# Side-chain replacements in an antibody Fv against a mycobacterial YbaB/EbfC protein

A surface crowded with both positive and negative charges is difficult to bind, because each charged group that loses its water needs a suitable partner in return. The site considered here, on a YbaB/EbfC DNA-binding family protein from Mycobacterium, poses this problem across both helices and strands. Every structure and outcome described is computed, and none is measured.

Target sequence: MTDDDSADLVGLANLLDRVAGEARSEGGLVEVKVDSRGRVTDVWLDDRVSRVPADQLAEAIAEVCGAAFNDRLDRLAEVISDYDRTHGLANGVLDHLHAAVDRLR

Starting Fv: VH: EVQLVQSGAEVKKPGASVKVSCKASGYNFTSKNIHWVRQAPGQGLEWIGYIVPKDGDTTYRRKFQGRVTMTADTSTSTVYMELSSLRSEDTAVYYCAREYLSSASLRYWGQGTLVTVSS VL: DVQVTQSPSSLSASVGDRVTITCRSSQSILKGFFRNYLSWYLHKPGKAPQLLIYEADFYVSGVPDRFSGSGSGTDFTLTISSLQPEDFATYYCQQDYDDVPTFGQGTKVEIK

Co-folded model of the target and the binder:
């Protein structure tokens, strides 16, 4: 491929497209998965959630969604850094990508 | 870039101790755990334990409990693994390795340190 | 205390062959609903082990397209779709379901 921006971005984009985030509540009653675009794709609720007041459950779900989103962002940052170690992104590109991830936080 | 650079090869007699160092660079030293893995000649990979550099907490495989001590020095970004009461079956290449993401998937490895235990 | 066992222990193959290595854990290593805590490594003499796949089917940077991981729960597979000369090595699976990671015994892939 070219030695520059196109080849770097295509290979990295393919890796980033597989990155997902996930999180669980304390006690494991709620689990959430977000996809590579940050969209919630899966929510799993333990049967025991029927014993939890609705407002507490809603708060737990919101917290876990946020945690899953942040898990994805942390994984994106590390995948970007690992790709740079392997392929050597230009310094401007690496810094731009890290700043982009940071803006989503 | 993440690098783990280990101390050099060691030759020891049975009953002695060995202390291997692993200097980390290229990341925030306290943000990720460091594991130790060995491979004896003709054998597979064997996990020894890990250390949490942030607070010095350790977890060891039961087989090594009582013989291994791992420590971290945040001022030098270095972890150490000390193995005592050495026997000939402890002859192996010892690796330090850093976690990838938030799991014990070991992405970055030191170059390995050969420890030879012979009479 | 989770153990993983690989099969076969060794195999002989030619360049271009499809190679399949299996890894079975003593209990499910699917944590929660979504993540299988299984990694695959390539190891050549004189070099450090090299992580290929994490969480059963996710690839690290630089892994060729011919490598694939699959499976869930207790049964996992590493497949090399068309073996290349640089792929002759020993492969290890590794679980990290709890805080005590364990490696399989290894599968040596040798040239036929």
């Amino acid at each position: 491929m070219t030695d520059d921006d196109s080849a770097d971005l295509v290979g990295l984009a393919n890796l980033l497209d597989r990155v997902a985030g996930e999180a669980r509540s304390e006690g494991g009653l709620v689990e959430v998965k977000v996809d590579s675009r940050g969209r919630v794709t899966d929510v799993w609720l333990d049967d025991r959630v029927s014993r939890v007041p609705a407002d507490q459950l809603a708060e737990a779900i919101a917290e876990v969604c946020g945690a899953a989103f942040n898990d994805r962002l942390d994984r994106l940052a590390e995948v970007i850094s690992d790709y740079d170690r392997t392929h050597g992104l230009a310094n401007g590109v690496l810094d731009h990508l890290h700043a982009a991830v940071d803006r989503l936080r | 870039e993440v690098q783990l650079v280990q101390s050099g090869a060691e030759v020891k007699k049975p009953g002695a101790s060995v202390k291997v160092s692993c200097k980390a660079s290229g990341y925030n030293f306290t943000s990720k755990n460091i594991h130790w893995v060995r491979q004896a000649p003709g054998q597979g990979l064997e996990w020894i334990g890990y250390i949490v550099p942030k607070d010095g907490d350790t977890t060891y495989r039961r087989k090594f409990q009582g013989r291994v001590t791992m420590t971290a020095d945040t001022s030098t970004s270095t972890v150490y693994m000390e193995l005592s009461s050495l026997r000939s079956e402890d002859t192996a290449v010892y690796y330090c390795a850093r976690e990838y993401l938030s799991s014990a998937s070991l992405r970055y490895w030191g170059q390995g340190t050969l420890v030879t235990v012979s009479s | 205390d989770v153990q993983v066992t690989q099969s076969p222990s060794s195999l002989s193959a030619s360049v271009g062959d499809r190679v399949t290595i299996t890894c079975r854990s003593s209990q499910s290593i699917l944590k929660g609903f979504f993540r299988n805590y299984l990694s695959w490594y390539l190891h050549k003499p004189g070099k450090a082990p090299q992580l290929l796949i994490y969480e059963a089917d996710f690839y690290v940077s630089g892994v060729p397209d011919r490598f694939s991981g699959s499976g869930s729960g207790t049964d996992f597979t590493l497949t090399i779709s068309s073996l290349q000369p640089e792929d002759f090595a020993t492969y290890y699976c590794q679980q990290d379901y709890d805080d005590v990671p364990t490696f399989g015994q290894g599968t040596k892939v040798e040239i036929k």

Binder residues are labelled HC (heavy chain) or LC (light chain), and unlabelled residues belong to the target. Numbering runs sequentially along each chain. Each mutant is made from the template, the best design so far.

## 1. HC 98 and LC 31

This mutant changes HC arginine 98 to tyrosine and LC lysine 31 to glutamine. The arginine, in CDR-H3, forms a salt bridge with Glu78, while the lysine, in CDR-L1, lies near the like-charged Arg24.

Of template and mutant, neither is predicted to be the better binder, so the template stays. The tyrosine makes no lasting contact, and the glutamine grazes Glu22 and Arg24. Either the salt bridge contributes little, or reduced repulsion offsets its loss.

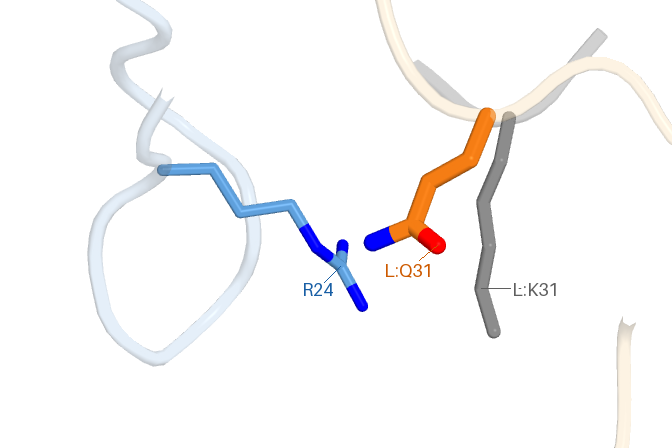
LC lysine 31 to glutamine beside Arg24, with the old side chain gray, the new one orange and the target blue. The close-ups each come from a single predicted structure, whose polar contacts are dashed; only those that persist from model to model count as bonds in the text.

## 2. LC 54 and LC 57

The replacements are LC tyrosine 54 to phenylalanine and LC aspartate 57 to glutamate. The framework tyrosine brushes Arg75, and the CDR-L2 aspartate shares a backbone hydrogen bond with Arg18.

The predicted effect on binding is detrimental. The mutant cannot be placed reliably, so contacts do not reveal whether the missing hydroxyl or the longer acid is responsible.

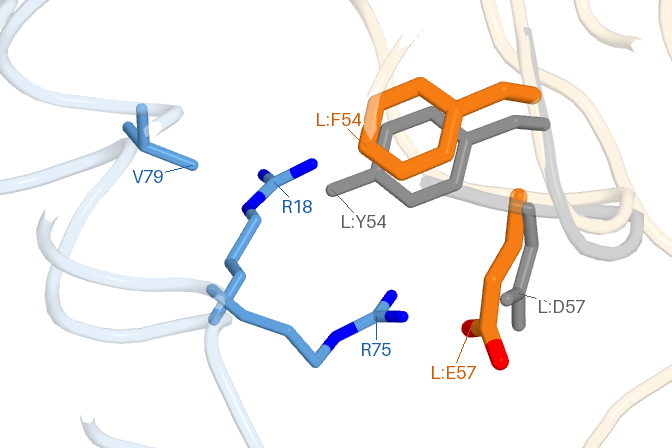
LC tyrosine 54 to phenylalanine and LC aspartate 57 to glutamate, with Arg18, Arg75 and Val79.

## 3. HC 100

Changing HC tyrosine 100 to histidine alters a CDR-H3 ring that rests against the helical residues Glu78 and Asp82.

The modelled interaction loses much strength against the template, and no dependable binding mode emerges. The smaller, more polar ring probably covers this stretch of helix poorly.

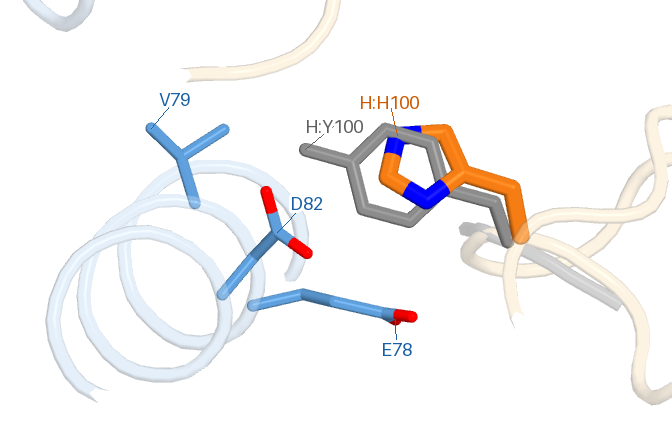
HC tyrosine 100 to histidine, overlaid on the template pose, with Glu78, Val79 and Asp82.

## 4. HC 101 and LC 61

This mutant combines HC leucine 101 to aspartate with LC serine 61 to alanine. The CDR-H3 leucine lies against Arg75 and Glu78, and the CDR-L2 serine touches Thr86 and hydrogen-bonds to His87.

Predicted binding strength is far lower than for the template, and the geometry is uncertain. A carboxylate beside Glu78 and the loss of the serine hydroxyl could each be costly.

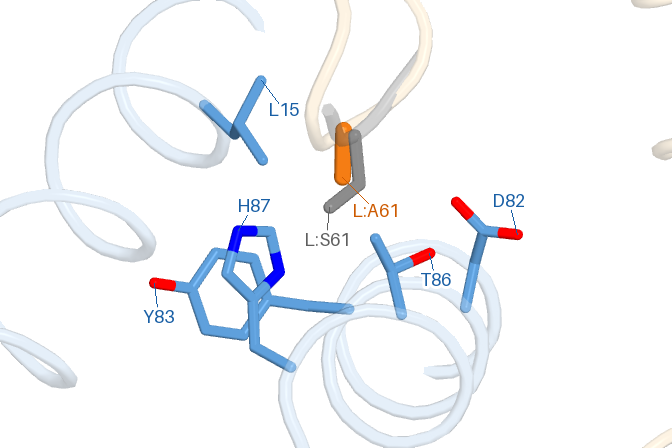
LC serine 61 to alanine, overlaid on the template pose, with Asp82, Tyr83, Thr86 and His87.

## 5. HC 101

A single replacement, HC leucine 101 to glycine, removes the side chain that meets Arg75 and Glu78.

The Fv carrying glycine is predicted to underperform the template greatly, with no well-defined placement. Nonpolar contact with the carbon stems of these charged residues appears important, although glycine may also loosen the loop.

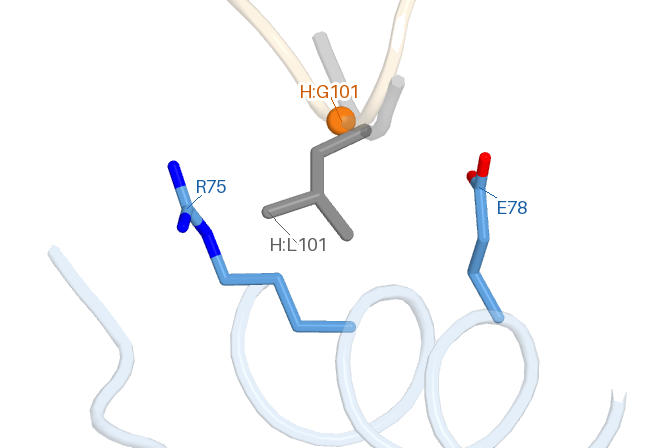
HC leucine 101 to glycine, overlaid on the template pose, with Arg75 and Glu78.

## 6. HC 101 and LC 33

Here HC leucine 101 to alanine accompanies LC phenylalanine 33 to lysine. The leucine contacts Arg75 and Glu78, while the CDR-L1 phenylalanine leans on Trp44 and has a backbone hydrogen bond with Glu31.

Of the two designs, the template is the better predicted binder. The mutant's contacts are unresolved, but reduced hydrophobic packing at either position is a plausible cause.

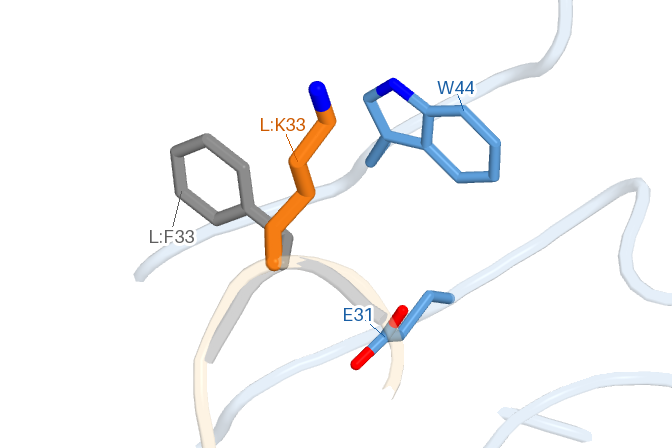
LC phenylalanine 33 to lysine, with Glu31 and Trp44.

## 7. LC 34

The replacement is LC phenylalanine 34 to aspartate, in CDR-L1. The ring sits among the charged strand residues Glu22, Glu31, Lys33 and Asp42.

The computed effect on binding is strongly favorable, and this mutant becomes the template. LC Asp34 forms a salt bridge with Lys33, despite lying near Glu22. LC Phe33 now also reaches Glu22, and LC Asp57 gains a salt bridge with Arg18. A charge partner for the lysine seems to suit this polar patch better than an aromatic cover.

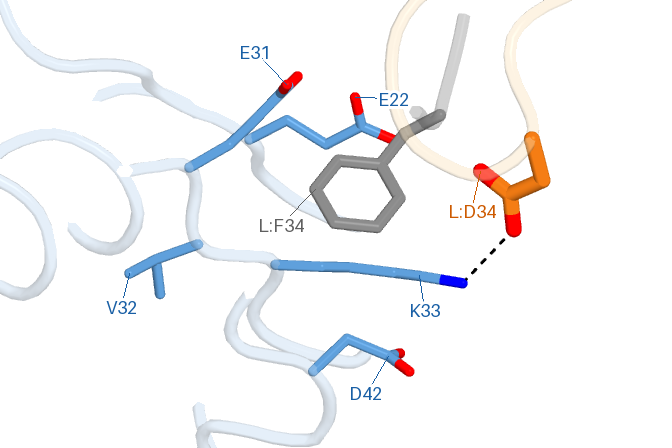
LC phenylalanine 34 to aspartate, with Glu22, Glu31, Lys33 and Asp42.

## 8. LC 33, LC 58 and LC 61

This mutant changes LC phenylalanine 33 to tryptophan, LC phenylalanine 58 to glutamine and LC serine 61 to glutamine. In the template, LC Phe33 spreads across the strands, including Val32, Val43 and Trp44. LC Phe58 rests on Arg18, and LC Ser61 touches Tyr83 while hydrogen-bonding to Asp82 and Thr86.

The predicted interaction is much weaker than the template's and has no reliable geometry. Larger side chains may crowd LC 33 and LC 61, and Arg18 loses its aromatic partner.

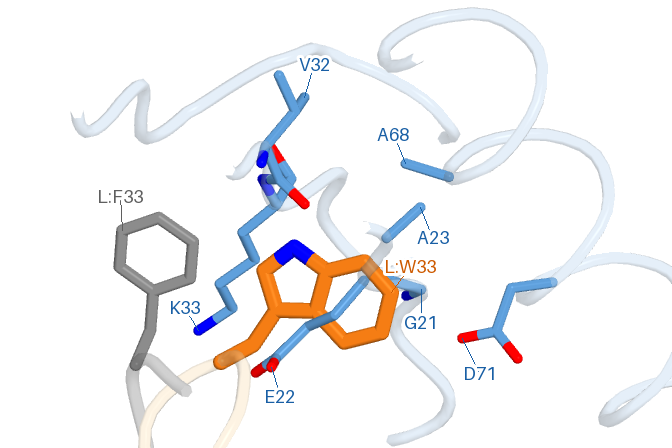
LC phenylalanine 33 to tryptophan, overlaid on the template pose, with Glu22, Val32, Lys33 and Asp71.

## 9. HC 52

Changing HC valine 52 to aspartate affects a CDR-H2 position without persistent target contact.

Predicted binding strength seems level with that of the template, which is retained. The aspartate also finds no partner, which probably explains the tolerance.

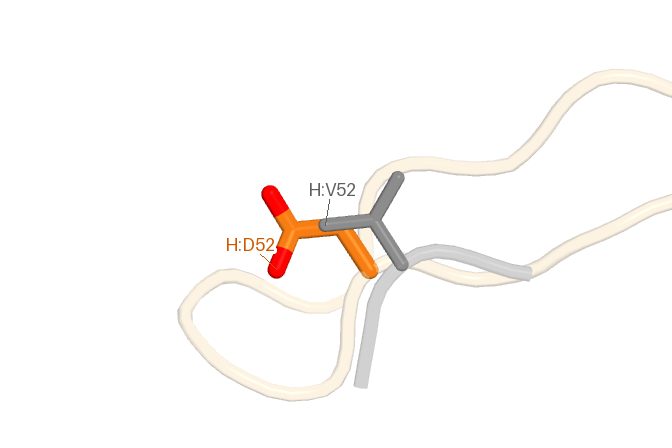
HC valine 52 to aspartate, with no target residue near enough to draw.

## 10. HC 101, LC 55 and LC 58

The replacements are HC leucine 101 to tyrosine, LC glutamate 55 to aspartate and LC phenylalanine 58 to tryptophan. The leucine contacts Arg75 and Glu78, with a backbone hydrogen bond to the latter. The glutamate forms a salt bridge with Arg75, and the phenylalanine meets Arg18.

This Fv falls far below the template in predicted binding, and its position is uncertain. The bulkier rings may not fit, and the shorter acid may not reach Arg75.

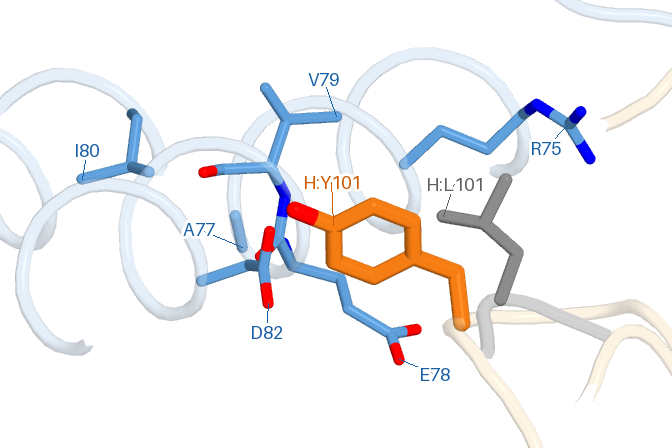
HC leucine 101 to tyrosine, overlaid on the template pose, with Arg75, Glu78, Val79 and Asp82.

## 11. HC 100 and HC 101

This mutant pairs HC tyrosine 100 to phenylalanine with HC leucine 101 to valine. The tyrosine covers Glu78 and Asp82, and the leucine Arg75 and Glu78.

Of the two designs, the mutant is the better predicted binder and becomes the template. Both new residues keep those packing partners. LC Ser61 gains packing and a backbone hydrogen bond with Asp82, while HC Lys32 trades its salt bridge with Glu78 for simple contact. The compact valine may seat the loop better, but neither replacement is tested alone.

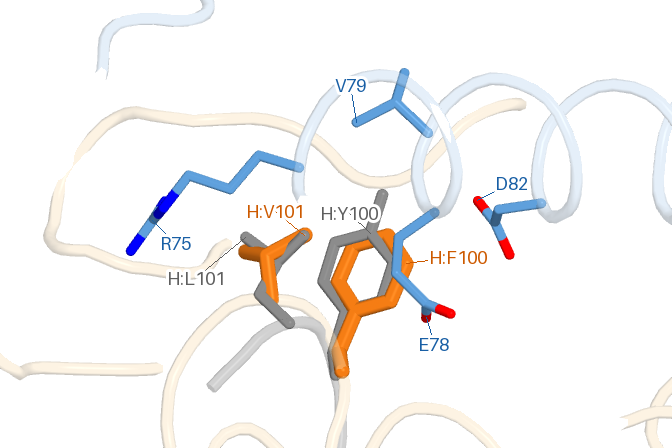
HC tyrosine 100 to phenylalanine and HC leucine 101 to valine, with Arg75, Glu78, Val79 and Asp82.

## 12. HC 107

The replacement is HC arginine 107 to asparagine. This CDR-H3 arginine lies against Asp82 and forms a salt bridge with it, close to the like-charged Arg85.

The predicted effect on binding is severely detrimental, leaving no trustworthy arrangement of the complex. The salt bridge, which a short neutral amide cannot supply, probably outweighs any repulsion from Arg85.

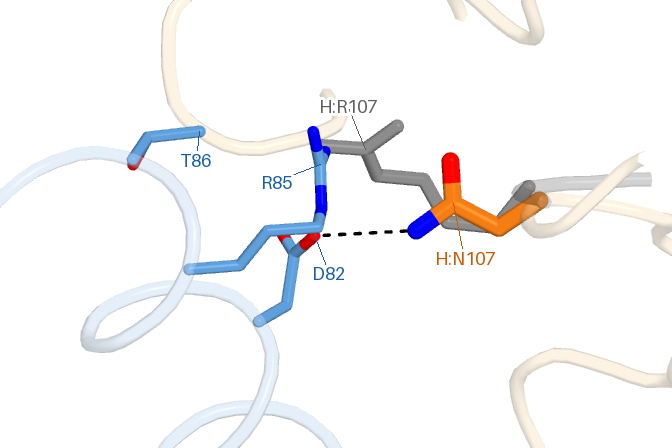
HC arginine 107 to asparagine, with Asp82, Arg85 and Thr86.

## 13. HC 101 and LC 35

Here HC valine 101 to alanine accompanies LC arginine 35 to serine. The valine touches Arg75 and Glu78. The CDR-L1 arginine forms a salt bridge with Asp71, hydrogen-bonds to the Ala20 backbone and lies against Glu22 and Arg75.

The modelled interaction weakens sharply against the template, and its contacts cannot be assigned. Both side chains may be too short to reach their former partners.

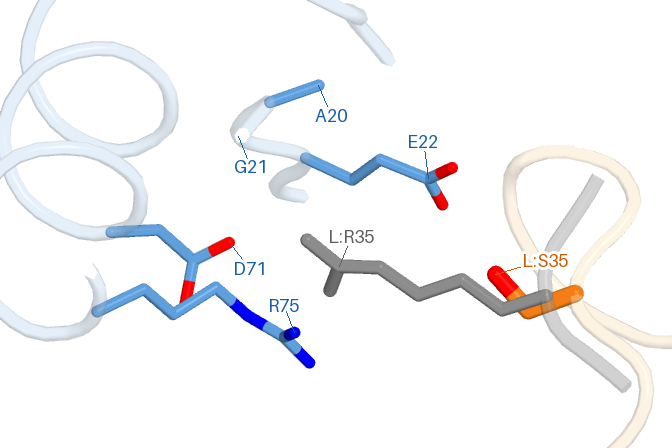
LC arginine 35 to serine, overlaid on the template pose, with Ala20, Glu22, Asp71 and Arg75.

## 14. HC 100 and HC 102

This mutant changes HC phenylalanine 100 to tyrosine and HC serine 102 to proline. The ring rests on Glu78 and Asp82, while the serine only skims Arg75.

Predicted binding strength is far below the template's, and the Fv sits differently. The proline contacts Glu22, Ala23 and Arg24, with a backbone hydrogen bond to Arg24, while the tyrosine merely grazes Asp71, Arg75 and Glu78. Because earlier templates accommodate tyrosine, reshaping of CDR-H3 by proline is the likelier cause.

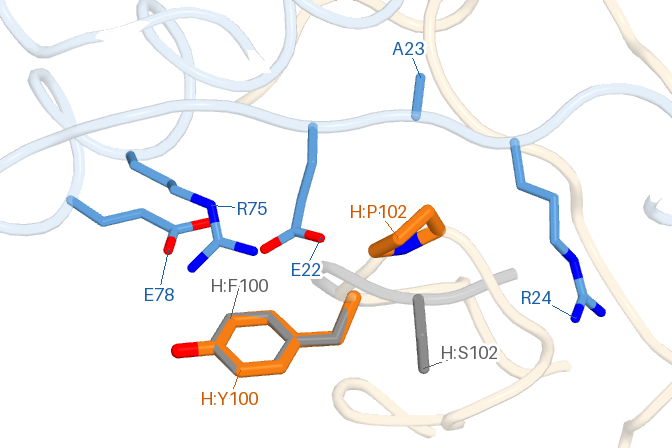
HC phenylalanine 100 to tyrosine and HC serine 102 to proline, with the template overlaid on the new pose beside Glu22, Arg24, Arg75 and Glu78.

## 15. HC 108, LC 35 and LC 61

The replacements are HC tyrosine 108 to threonine, LC arginine 35 to leucine and LC serine 61 to threonine. The CDR-H3 tyrosine hydrogen-bonds to Asp82 and leans on Arg85. The arginine links Ala20 and Asp71, and the serine hydrogen-bonds to Asp82, Thr86 and His87.

The resulting Fv is expected to bind far less well than the template, and has no settled orientation. Lost polar contacts are a likely cause, though the replacements cannot be judged separately.

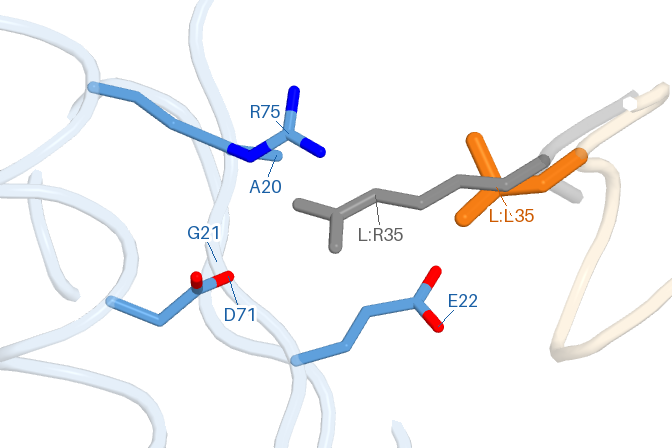
LC arginine 35 to leucine, overlaid on the template pose, with Ala20, Glu22, Asp71 and Arg75.

## 16. HC 52, HC 100 and LC 29

This mutant combines HC valine 52 to aspartate, HC phenylalanine 100 to tyrosine and, in CDR-L1, LC isoleucine 29 to valine. Only the phenylalanine consistently touches the target, at Glu78 and Asp82.

Between template and mutant, the better predicted binder is the mutant, which is carried forward. HC Tyr100 keeps those contacts, adds Val79 and hydrogen-bonds to Asp82. HC Lys32 stops packing against Glu78, and LC Ser61 loses its backbone bond with Asp82. The hydroxyl may account for the gain, but indirect effects of the other replacements remain possible.

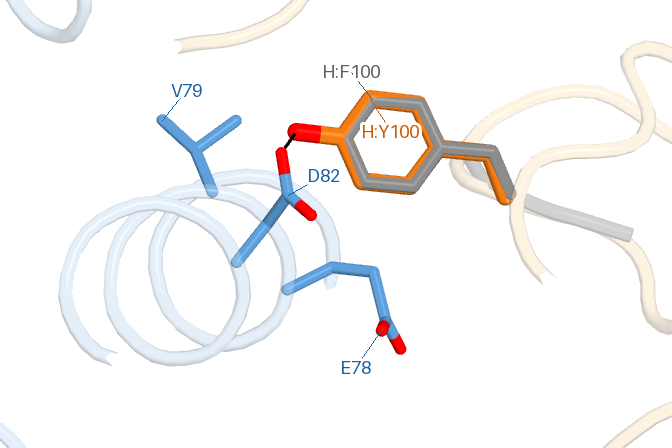
HC phenylalanine 100 to tyrosine, with Glu78, Val79 and Asp82.

## 17. LC 33 and LC 58

The replacements are LC phenylalanine 33 to histidine and LC phenylalanine 58 to isoleucine. The first ring covers Glu22, Glu31 through Lys33 and Asp42 through Trp44, and the second meets Arg18.

The computed effect on binding is strongly detrimental. The histidine only hydrogen-bonds to Asp42 and touches Trp44, while the isoleucine still contacts Arg18. Reduced coverage of the strands probably outweighs new contacts elsewhere, including a salt bridge from LC Arg35 to Glu22.

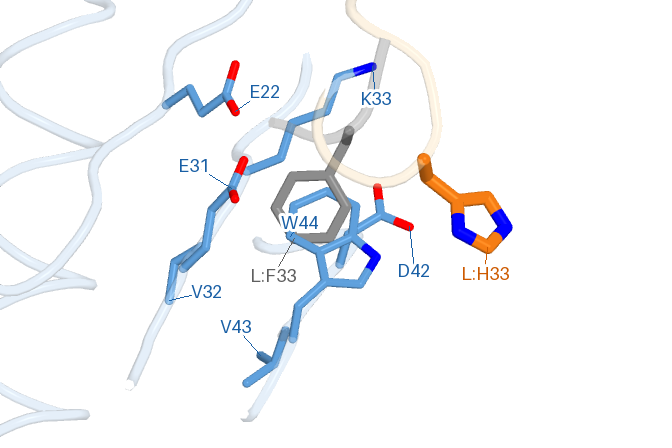
LC phenylalanine 33 to histidine, with Glu22, Val32, Asp42, Val43 and Trp44.

## The best design and the target's preferences

Mutant 16 is the best overall, differing from the start by HC Asp52, HC Val101, LC Val29 and LC Asp34. It is predicted to bind far better than the starting Fv, with moderate confidence in its modelled interface.

Final Fv: VH: EVQLVQSGAEVKKPGASVKVSCKASGYNFTSKNIHWVRQAPGQGLEWIGYIDPKDGDTTYRRKFQGRVTMTADTSTSTVYMELSSLRSEDTAVYYCAREYVSSASLRYWGQGTLVTVSS VL: DVQVTQSPSSLSASVGDRVTITCRSSQSVLKGFDRNYLSWYLHKPGKAPQLLIYEADFYVSGVPDRFSGSGSGTDFTLTISSLQPEDFATYYCQQDYDDVPTFGQGTKVEIK

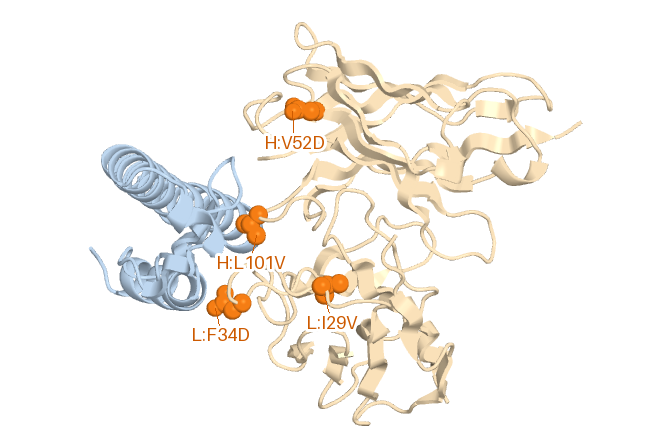
The final complex, with the target pale blue, the binder pale orange and side chains that differ from the start as orange spheres.

Along the helix from Asp71 to His87, the predictions favor tyrosine or phenylalanine at HC 100 and a branched aliphatic residue such as valine at HC 101. Polar partners surround this packing, most clearly HC Arg107 for Asp82. The best design also keeps HC Tyr108 for Asp82, LC Arg35 for Asp71, LC Glu55 for Arg75 and the small LC Ser61 near His87, although these are varied only in combination.

On the strands, the predictions favor phenylalanine at LC 33 and aspartate at LC 34, facing Lys33. The latter is the only replacement to give a large predicted gain alone. At Arg18, the favored designs retain LC Asp57 and LC Phe58.

The predictions disfavor histidine at HC 100, glycine at HC 101 and asparagine at HC 107. Combined replacements also argue, less directly, against tiny, acidic or bulky residues at HC 101, proline at HC 102, and polar or larger side chains at LC 33.